Side chains at the interface of a nanobody and a sugar transporter subunit

The surface under the binder is a patch of loops, helix and strand on PTS sugar transporter subunit IIB, from Coriobacteriales. The binder is a nanobody of 121 residues with three variable loops, CDR1 to CDR3, numbered sequentially rather than by an antibody scheme. Every structure and binding outcome here is a computer prediction, and none has been measured.

Target sequence: MANKRVIIACGNGVATSTVVAAKVKDYCAANGVSIDVTQCRMIELHDKADDYDLVVTTGKFSDPDIKTPCIMAISLLTGINEEPTLQKIVAALQD

Starting nanobody: QVQLVESGGGLVQAGGSLRLSCAASGFTISTYTVAWYRQAPGKEREWVAAISSGGDETRYADSVKGRFTISRDNAKNTVYLQMNSLKPEDTAVYYCNVFREDGGDLDEEYWGQGTQVTVSA

The two are predicted to dock like this:
Amino acid sequence: MANKRVIIACGNGVATSTVVAAKVKDYCAANGVSIDVTQCRMIELHDKADDYDLVVTTGKFSDPDIKTPCIMAISLLTGINEEPTLQKIVAALQD
Amino acid sequence: QVQLVESGGGLVQAGGSLRLSCAASGFTISTYTVAWYRQAPGKEREWVAAISSGGDETRYADSVKGRFTISRDNAKNTVYLQMNSLKPEDTAVYYCNVFREDGGDLDEEYWGQGTQVTVSA
Repeated sequence: MANKRVIIACGNGVATSTVVAAKVKDYCAANGVSIDVTQCRMIELHDKADDYDLVVTTGKFSDPDIKTPCIMAISLLTGINEEPTLQKIVAALQD
Repeated sequence: QVQLVESGGGLVQAGGSLRLSCAASGFTISTYTVAWYRQAPGKEREWVAAISSGGDETRYADSVKGRFTISRDNAKNTVYLQMNSLKPEDTAVYYCNVFREDGGDLDEEYWGQGTQVTVSA
């Protein structure tokens, strides 16, 4: 069974991106979804996003040539009202 | 119409203080989480602080904890960032933005021109 591949892009540097990634990974695992997480800079998404099942960002990302769905997850960066965002992420990764 | 305007920046010596304002027009800010960001030259924009719609929950990036305080005055449709003990590495253009936790018309980011903060050694 292949894990779902999630790419996460945050503007606040590696330590903050790691916290956001851990939140996503832990919540998905608690809901039966195993994921592989890659972190990148926002500017790198245009080149990398098509290799993944879901893009999670803390900023605006739009590219008409990219089909991978994108969820803007500012709540995971701020720590305010995280649950609805985490629910959207799990739903996007389930069949 | 819908507009966020940052103000209150300036030049200050290390150890000094500034208070930034984020004023909303064309909409009522009271139902939104408000966040401050900053962007130094050549770097990506980074999150600094956030305050919940009711003002009862505040969060800070580790780099500013204990030095910065976010607050809101919903009657004035404005959010503030009190910056104390400023350091040269706080030098950046500061922006605010608003987010709905449950989605809505303003779940996209709105960026103004920002306000420049320069901290000299």

Each mutant is made by swapping binder residues in the working design, the best one so far, and is compared with it. We begin with the starting nanobody, which the model cannot place on the target with confidence.

1. Problem: Would E57A in CDR2 and E101H in CDR3 change predicted binding? Solution: Yes, it is weaker, and the swaps are dropped. Two negative charges go, but neither version has a reliable pose, so the comparison is uncertain and no contact explains it.

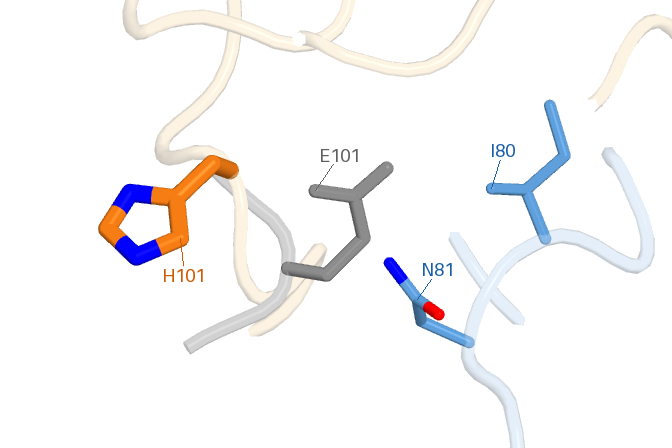
E101H near target Ile80 and Asn81, with the old side chain gray, the new one orange and the target's residues blue. Throughout, dashed lines are the polar contacts of just the one model drawn; the text counts only contacts that most of the models share.

2. Problem: Is the mutant with R59K in CDR2 and F99Y in CDR3 a stronger binder? Solution: Yes, far stronger by prediction, and it becomes the working design. A credible pose appears, with binder Lys59 against target Thr78 and Ile80. Binder Tyr99 lies on target Ile74, Ser75 and Thr78, and hydrogen bonds to Thr78 and the Ile80 backbone. Its new hydroxyl plausibly anchors the ring, though the two swaps share the credit.

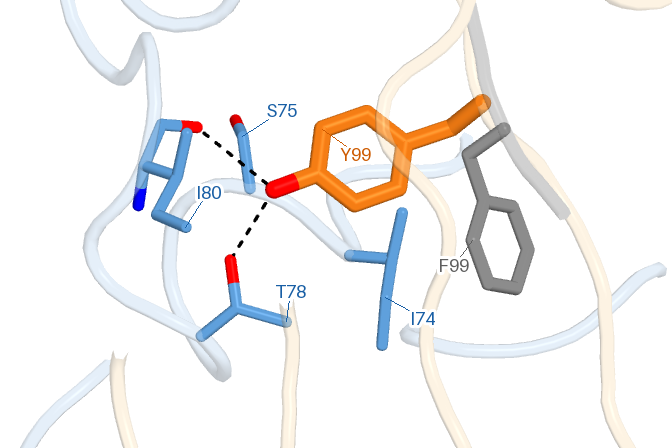
F99Y with target Ile74, Ser75, Thr78 and Ile80.

3. Problem: Characterise the outcome of A35Q in CDR1 with E101K. Solution: Severely impaired predicted binding, so we keep neither. Binder Ala35 had no steady contact, while Glu101 touched and hydrogen bonded to target Asn81. The pose now becomes unreliable, and either the added bulk or the reversed charge could be responsible.

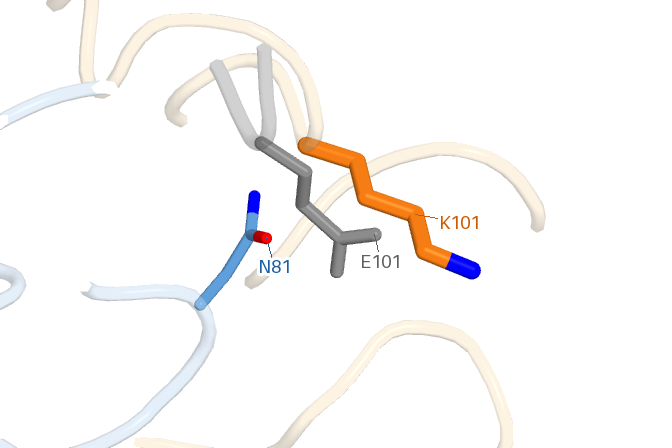
E101K beside target Asn81.

4. Problem: What is the predicted consequence of D107S in CDR3? Solution: None, and the working design stays. Binder Asp107 had no steady partner, and serine only grazes target Met72, while binder Tyr37 loses contact with target Ile74. In this pose the acid seems to contribute little.

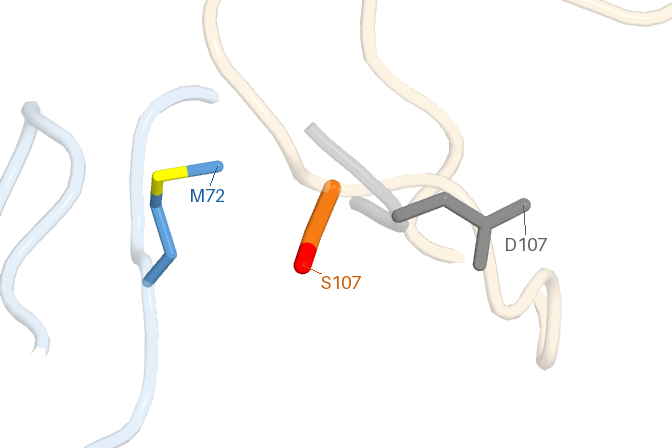
D107S near target Met72, with the old binder laid onto the new pose.

5. Problem: Would K59R with Y99L bind any differently from the working design? Solution: Yes, far more weakly in the model, and both are discarded. No dependable pose remains. Leucine has neither the flat ring nor the hydroxyl of binder Tyr99, which may explain the loss around target Thr78, but Lys59 has changed too.

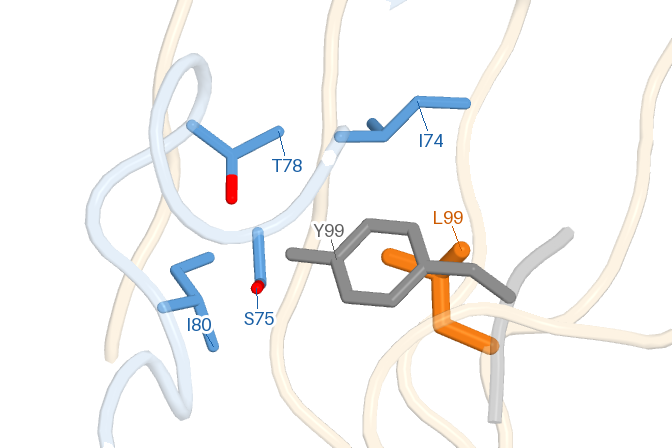
Y99L with target Ile74, Ser75, Thr78 and Ile80.

6. Problem: Do S52K in CDR2 and E108R in CDR3 make a stronger binder? Solution: No, it is predicted to be weaker and is set aside. Binder Lys52 rests on target Ile80, which serine only brushed. However, binder Glu108 formed a salt bridge with target Lys60, and arginine finds no steady partner. Losing that charge pair may outweigh the extra packing.

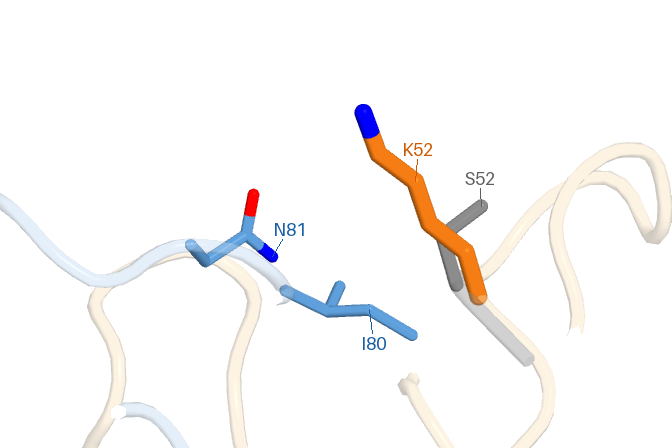
S52K beside target Ile80 and Asn81.

7. Problem: How does the binder fare with K59V and, in CDR3, G103Y? Solution: Predicted binding is impaired, and neither swap stays. Binder Val59 covers target Thr78 and Ile80, as lysine did. Binder Gly103 had a backbone hydrogen bond to target Lys88, whereas tyrosine merely skims target Pro84, Thr85 and Lys88. Binder Glu101 gains a backbone bond to target Asn81, but the loop may still need glycine's flexibility.

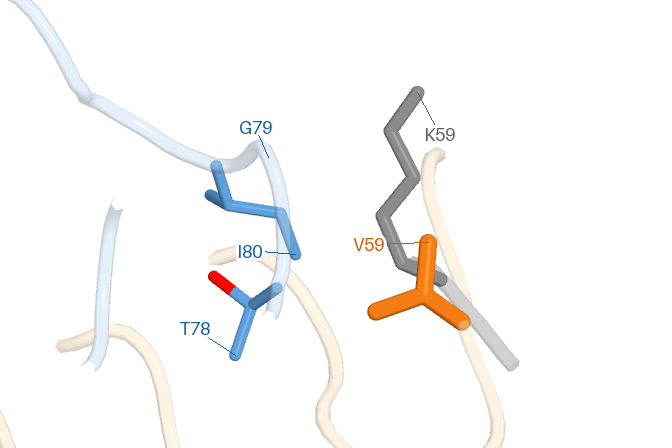
K59V with target Thr78, Gly79 and Ile80.

8. Problem: What word sums up A50K in CDR2 with Y99F? Solution: Decline, a steep one by prediction, so both are rejected. Binder Ala50 sat against target Thr78, where lysine may not fit, and phenylalanine lacks the hydroxyl that Tyr99 offers for hydrogen bonding. Either could explain why the model no longer settles on a pose.

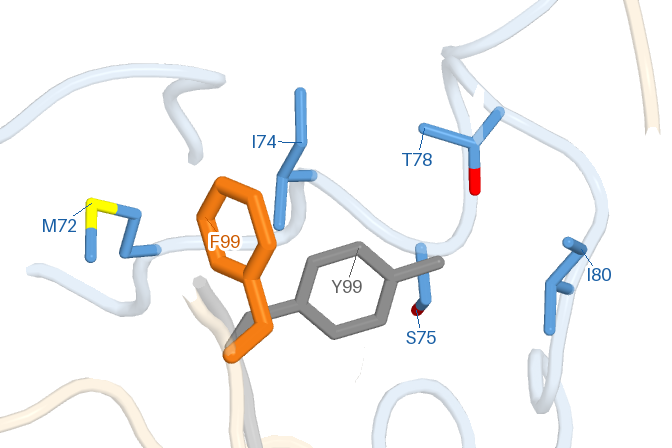
Y99F laid onto the earlier design's pose, with target Met72, Ile74, Ser75, Thr78 and Ile80.

9. Problem: Would E57D with L106D in CDR3 alter binding? Solution: Yes, it is predicted to be far stronger, and this becomes the working design. The shorter binder Asp57 touches target Ile80 less, and position 106 has no steady contact before or after, so local contacts do not explain the gain. The pose shifts: in the binder's framework, Tyr37 trades target Ile74 for Val14 and Leu77, and Glu44 reaches target Ala15. Binder Lys59 leaves target Thr78, and Tyr99 loses its bond to the target's Ile80 backbone. The new seating may be what helps.

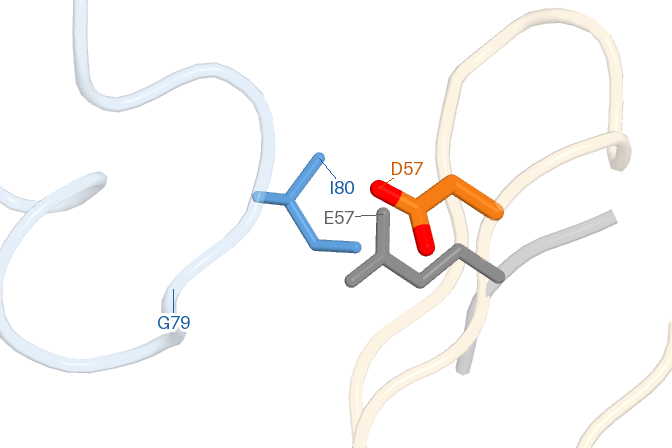
E57D beside target Gly79 and Ile80.

10. Problem: Is the D57Y, Y99R mutant a stronger binder? Solution: No, it is computed to be far weaker, and we leave it. Binder Asp57 only brushed target Ile80, whereas Tyr99 covered target Ile74, Ser75 and Thr78. A flexible, charged arginine probably suits that uncharged patch poorly, though either swap could account for the now uncertain pose.

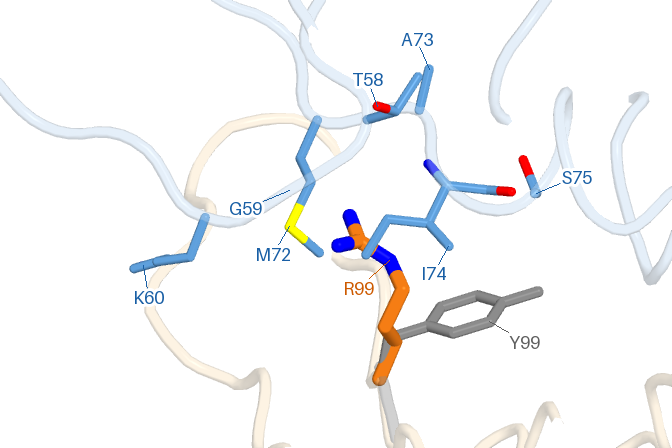
Y99R laid onto the earlier design's pose, with target residues including Lys60, Met72, Ile74 and Ser75.

11. Problem: Characterise the outcome of S52T with Y99H. Solution: Greatly impaired binding in the model, so neither is kept. Binder Thr52 makes fuller contact with target Ile80, but His99 retains only target Ile74, giving up Ser75 and Thr78. Binder Asp107 trades its backbone bond to target Lys60 for a salt bridge with Lys88, and Tyr37 leaves target Val14. Histidine may be too short to do tyrosine's job.

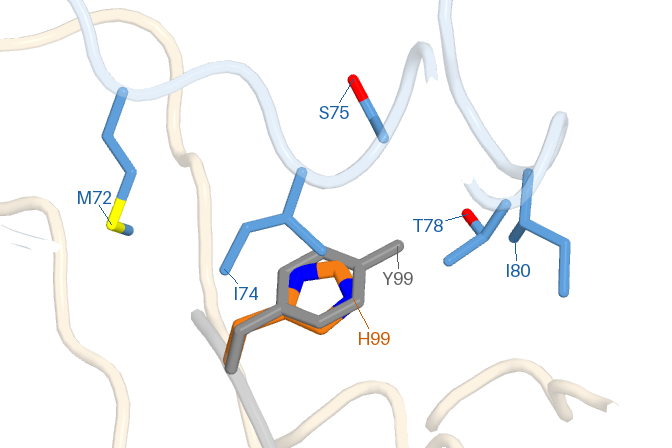
Y99H with target Met72, Ile74, Ser75, Thr78 and Ile80.

12. Problem: What follows from A50E with N97R at the base of CDR3? Solution: Decline in predicted binding, and the pair is dropped. Binder Glu50 keeps alanine's contacts and adds a hydrogen bond to target Thr78. Binder Arg97 presses closer to target Ile74 and bonds to the target's Thr58 backbone. Yet binder Tyr99 loses its bond to target Thr78, Thr33 leaves target Ile80, and Tyr37 leaves target Leu77. The new bonds seem to come at the expense of a better fit.

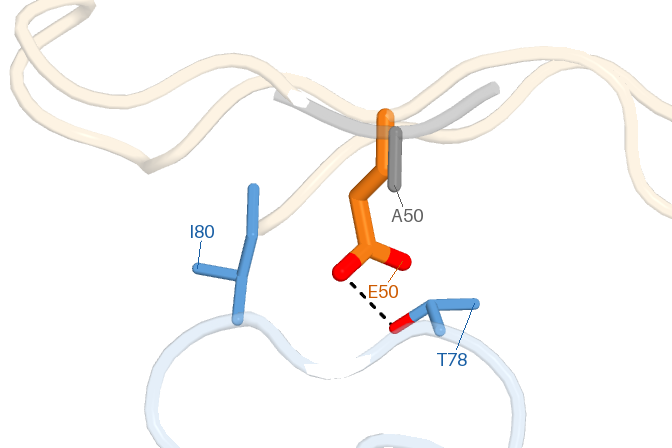
A50E beside target Thr78 and Ile80.

13. Problem: Would E101R alone make any difference? Solution: Yes, binding is predicted to be stronger, and the mutant becomes the working design. Binder Glu101 lay against target Met72 and Ala73 and hydrogen bonded to Ile74, Ser75 and Thr85, while arginine has no steady contact. Its neighbour Asp102 now settles against target Ala73 and Ile74, bonding to the Ile74 backbone. The gain is probably indirect, with a shorter acid taking over the site.

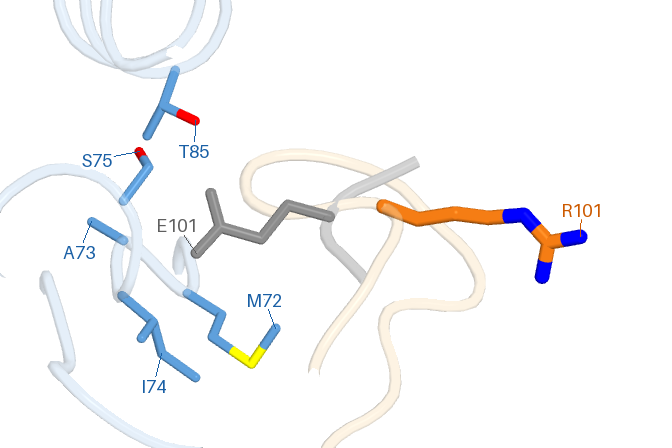
E101R with target Met72, Ala73, Ile74, Ser75 and Thr85.

14. Problem: Is the Y99S mutant a stronger binder? Solution: No, it is far weaker by prediction, and tyrosine stays. This swap isolates binder position 99, and no trustworthy pose survives it. Serine has a hydroxyl but presumably can neither cover target Ile74 and Ser75 nor reach Thr78.

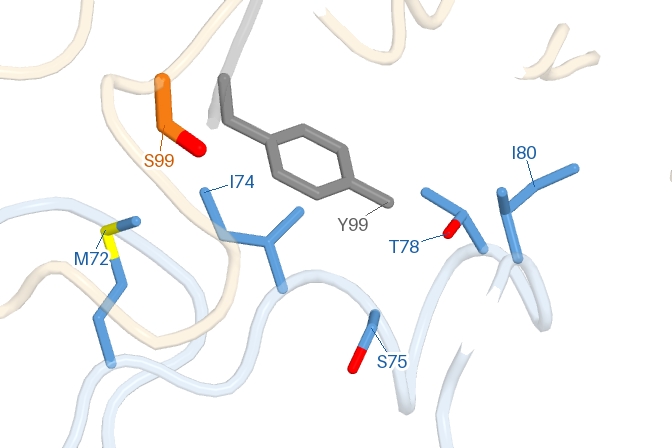
Y99S laid onto the earlier design's pose, with target Met72, Ile74, Ser75, Thr78 and Ile80.

15. Problem: How would you characterise T58Y in CDR2 with D102L? Solution: Predicted binding is badly impaired, and both are discarded. Binder Thr58 only grazed target Ile80, but Asp102 hydrogen bonded to the target backbone from Ala73 to Ser75, and to the Ser75 and Thr85 side chains. Neither replacement holds a steady contact, and binder Arg101, now bonded to target Thr85, comes close to the like charge of Lys88. Losing the acid's network is the likelier cause, although it is not tested alone.

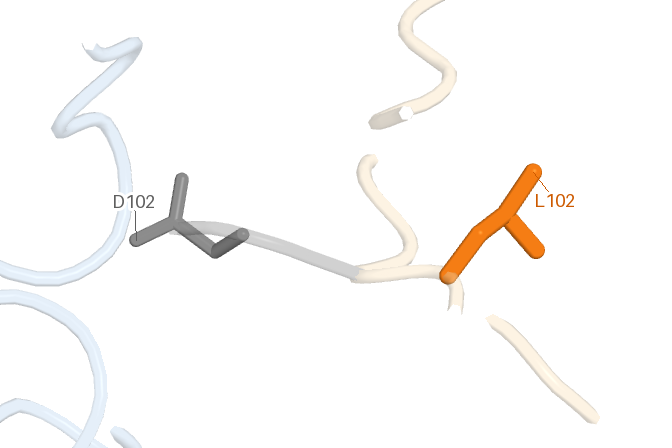
D102L with the old binder laid onto the new pose and no target residue close enough to draw.

16. Problem: What verdict describes E109F in CDR3? Solution: Decline, and a large predicted one, so the swap is dropped. Binder Glu109 touched target Gly59 and Ile74 and hydrogen bonded to the Lys60 backbone. Phenylalanine keeps only the Ile74 contact. Binder Arg45 and Asp107 also lose their bonds to target Asn12 and Lys60, respectively. Although Tyr99 regains its bond to target Ile80, the acid appears to have secured this edge.

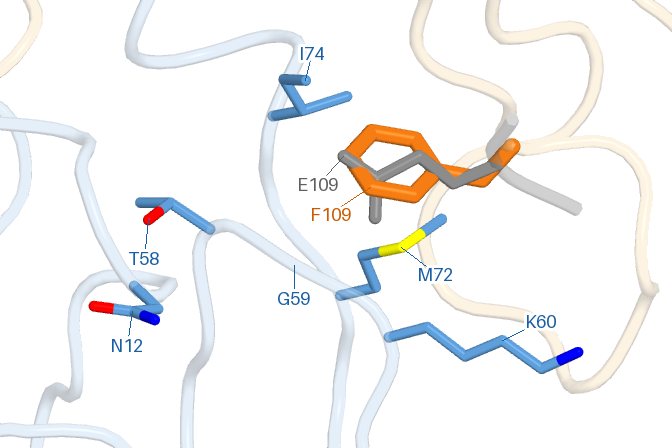
E109F with target residues including Asn12, Gly59, Lys60 and Ile74.

17. Problem: Would E109L bind any differently from the working design? Solution: Yes, far more weakly in the model, so glutamate stays. Binder Leu109 holds no steady contact, and elsewhere Ala50 merely replaces Asp57 against target Ile80. Two nonpolar side chains of different shape both lose here, suggesting that the hydrogen bond to the target's Lys60 backbone matters.

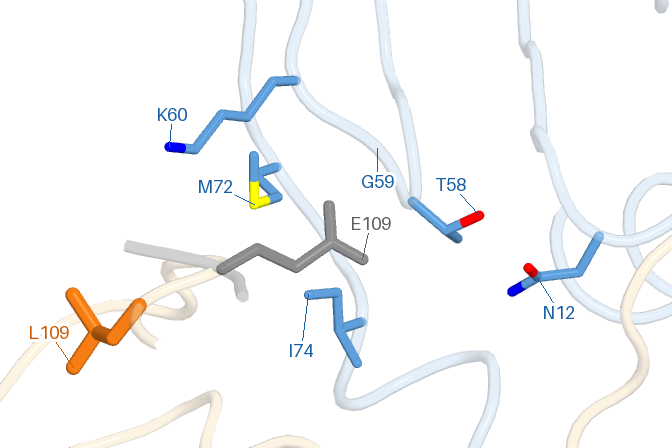
E109L with target residues including Gly59, Lys60, Met72 and Ile74.

18. Problem: Do Y99D and R100K in CDR3 make a stronger binder? Solution: No, it is expected to be far weaker, and neither is kept. Binder Asp99 gives up all of tyrosine's contacts and just brushes target Met72, while Lys100 loses arginine's faint touch there. The pose shifts, taking binder Tyr37 from target Val14 and Leu77 to Thr58 and Met72, and pulling Thr33 off target Ile80. The missing ring is the probable cause, though two residues change.

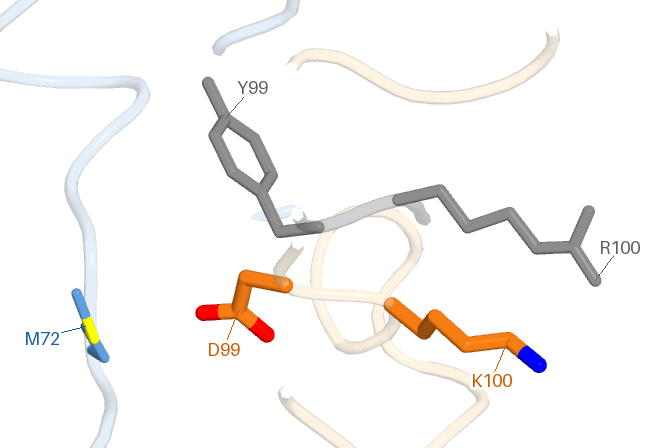
Y99D and R100K near target Met72, with the old binder laid onto the new pose.

The best design is mutant 13, carrying E57D, R59K, F99Y, E101R and L106D. It has a confidently modelled interface and is predicted to bind far better than the start.

Final nanobody: QVQLVESGGGLVQAGGSLRLSCAASGFTISTYTVAWYRQAPGKEREWVAAISSGGDDTKYADSVKGRFTISRDNAKNTVYLQMNSLKPEDTAVYYCNVYRRDGGDDDEEYWGQGTQVTVSA

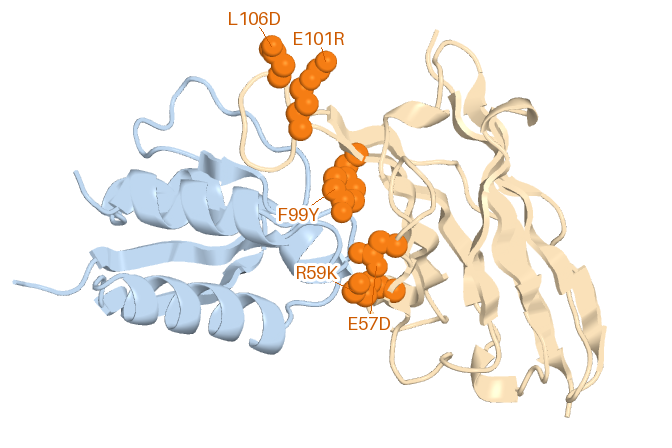
The final complex, with the target pale blue, the binder pale orange and the side chains that differ from the start as orange spheres.

What does this target want from a binder? The predictions favor tyrosine at binder position 99, with a ring to cover target Ile74 and Ser75 and a hydroxyl to reach Thr78. They favor glutamate at 109, bonded to the target's Lys60 backbone, and aspartate at 102, gathering hydrogen bonds from target Ala73 to Ser75 and Thr85. Arginine beats glutamate at 101, apparently by leaving that site to Asp102. Binder Asp107 pairs with target Lys60 in the final pose, though it was dispensable in an earlier one.

Around these, the model places binder Tyr37, Trp47 and Trp111 over a largely nonpolar surface including target Val14 and Leu77, with Arg45 bonded to the backbone of the target's Asn12 loop. These framework residues were never swapped. Binder Thr33, Asp57 and Lys59 surround target Ile80.

The predictions argue against replacing Tyr99 and against nonpolar side chains at 109. Less firmly, because the swaps came in pairs, they disfavor leucine at 102 and bulky residues in place of Ala50 or Gly103. Above all, they do not favor a new contact that costs the established ones.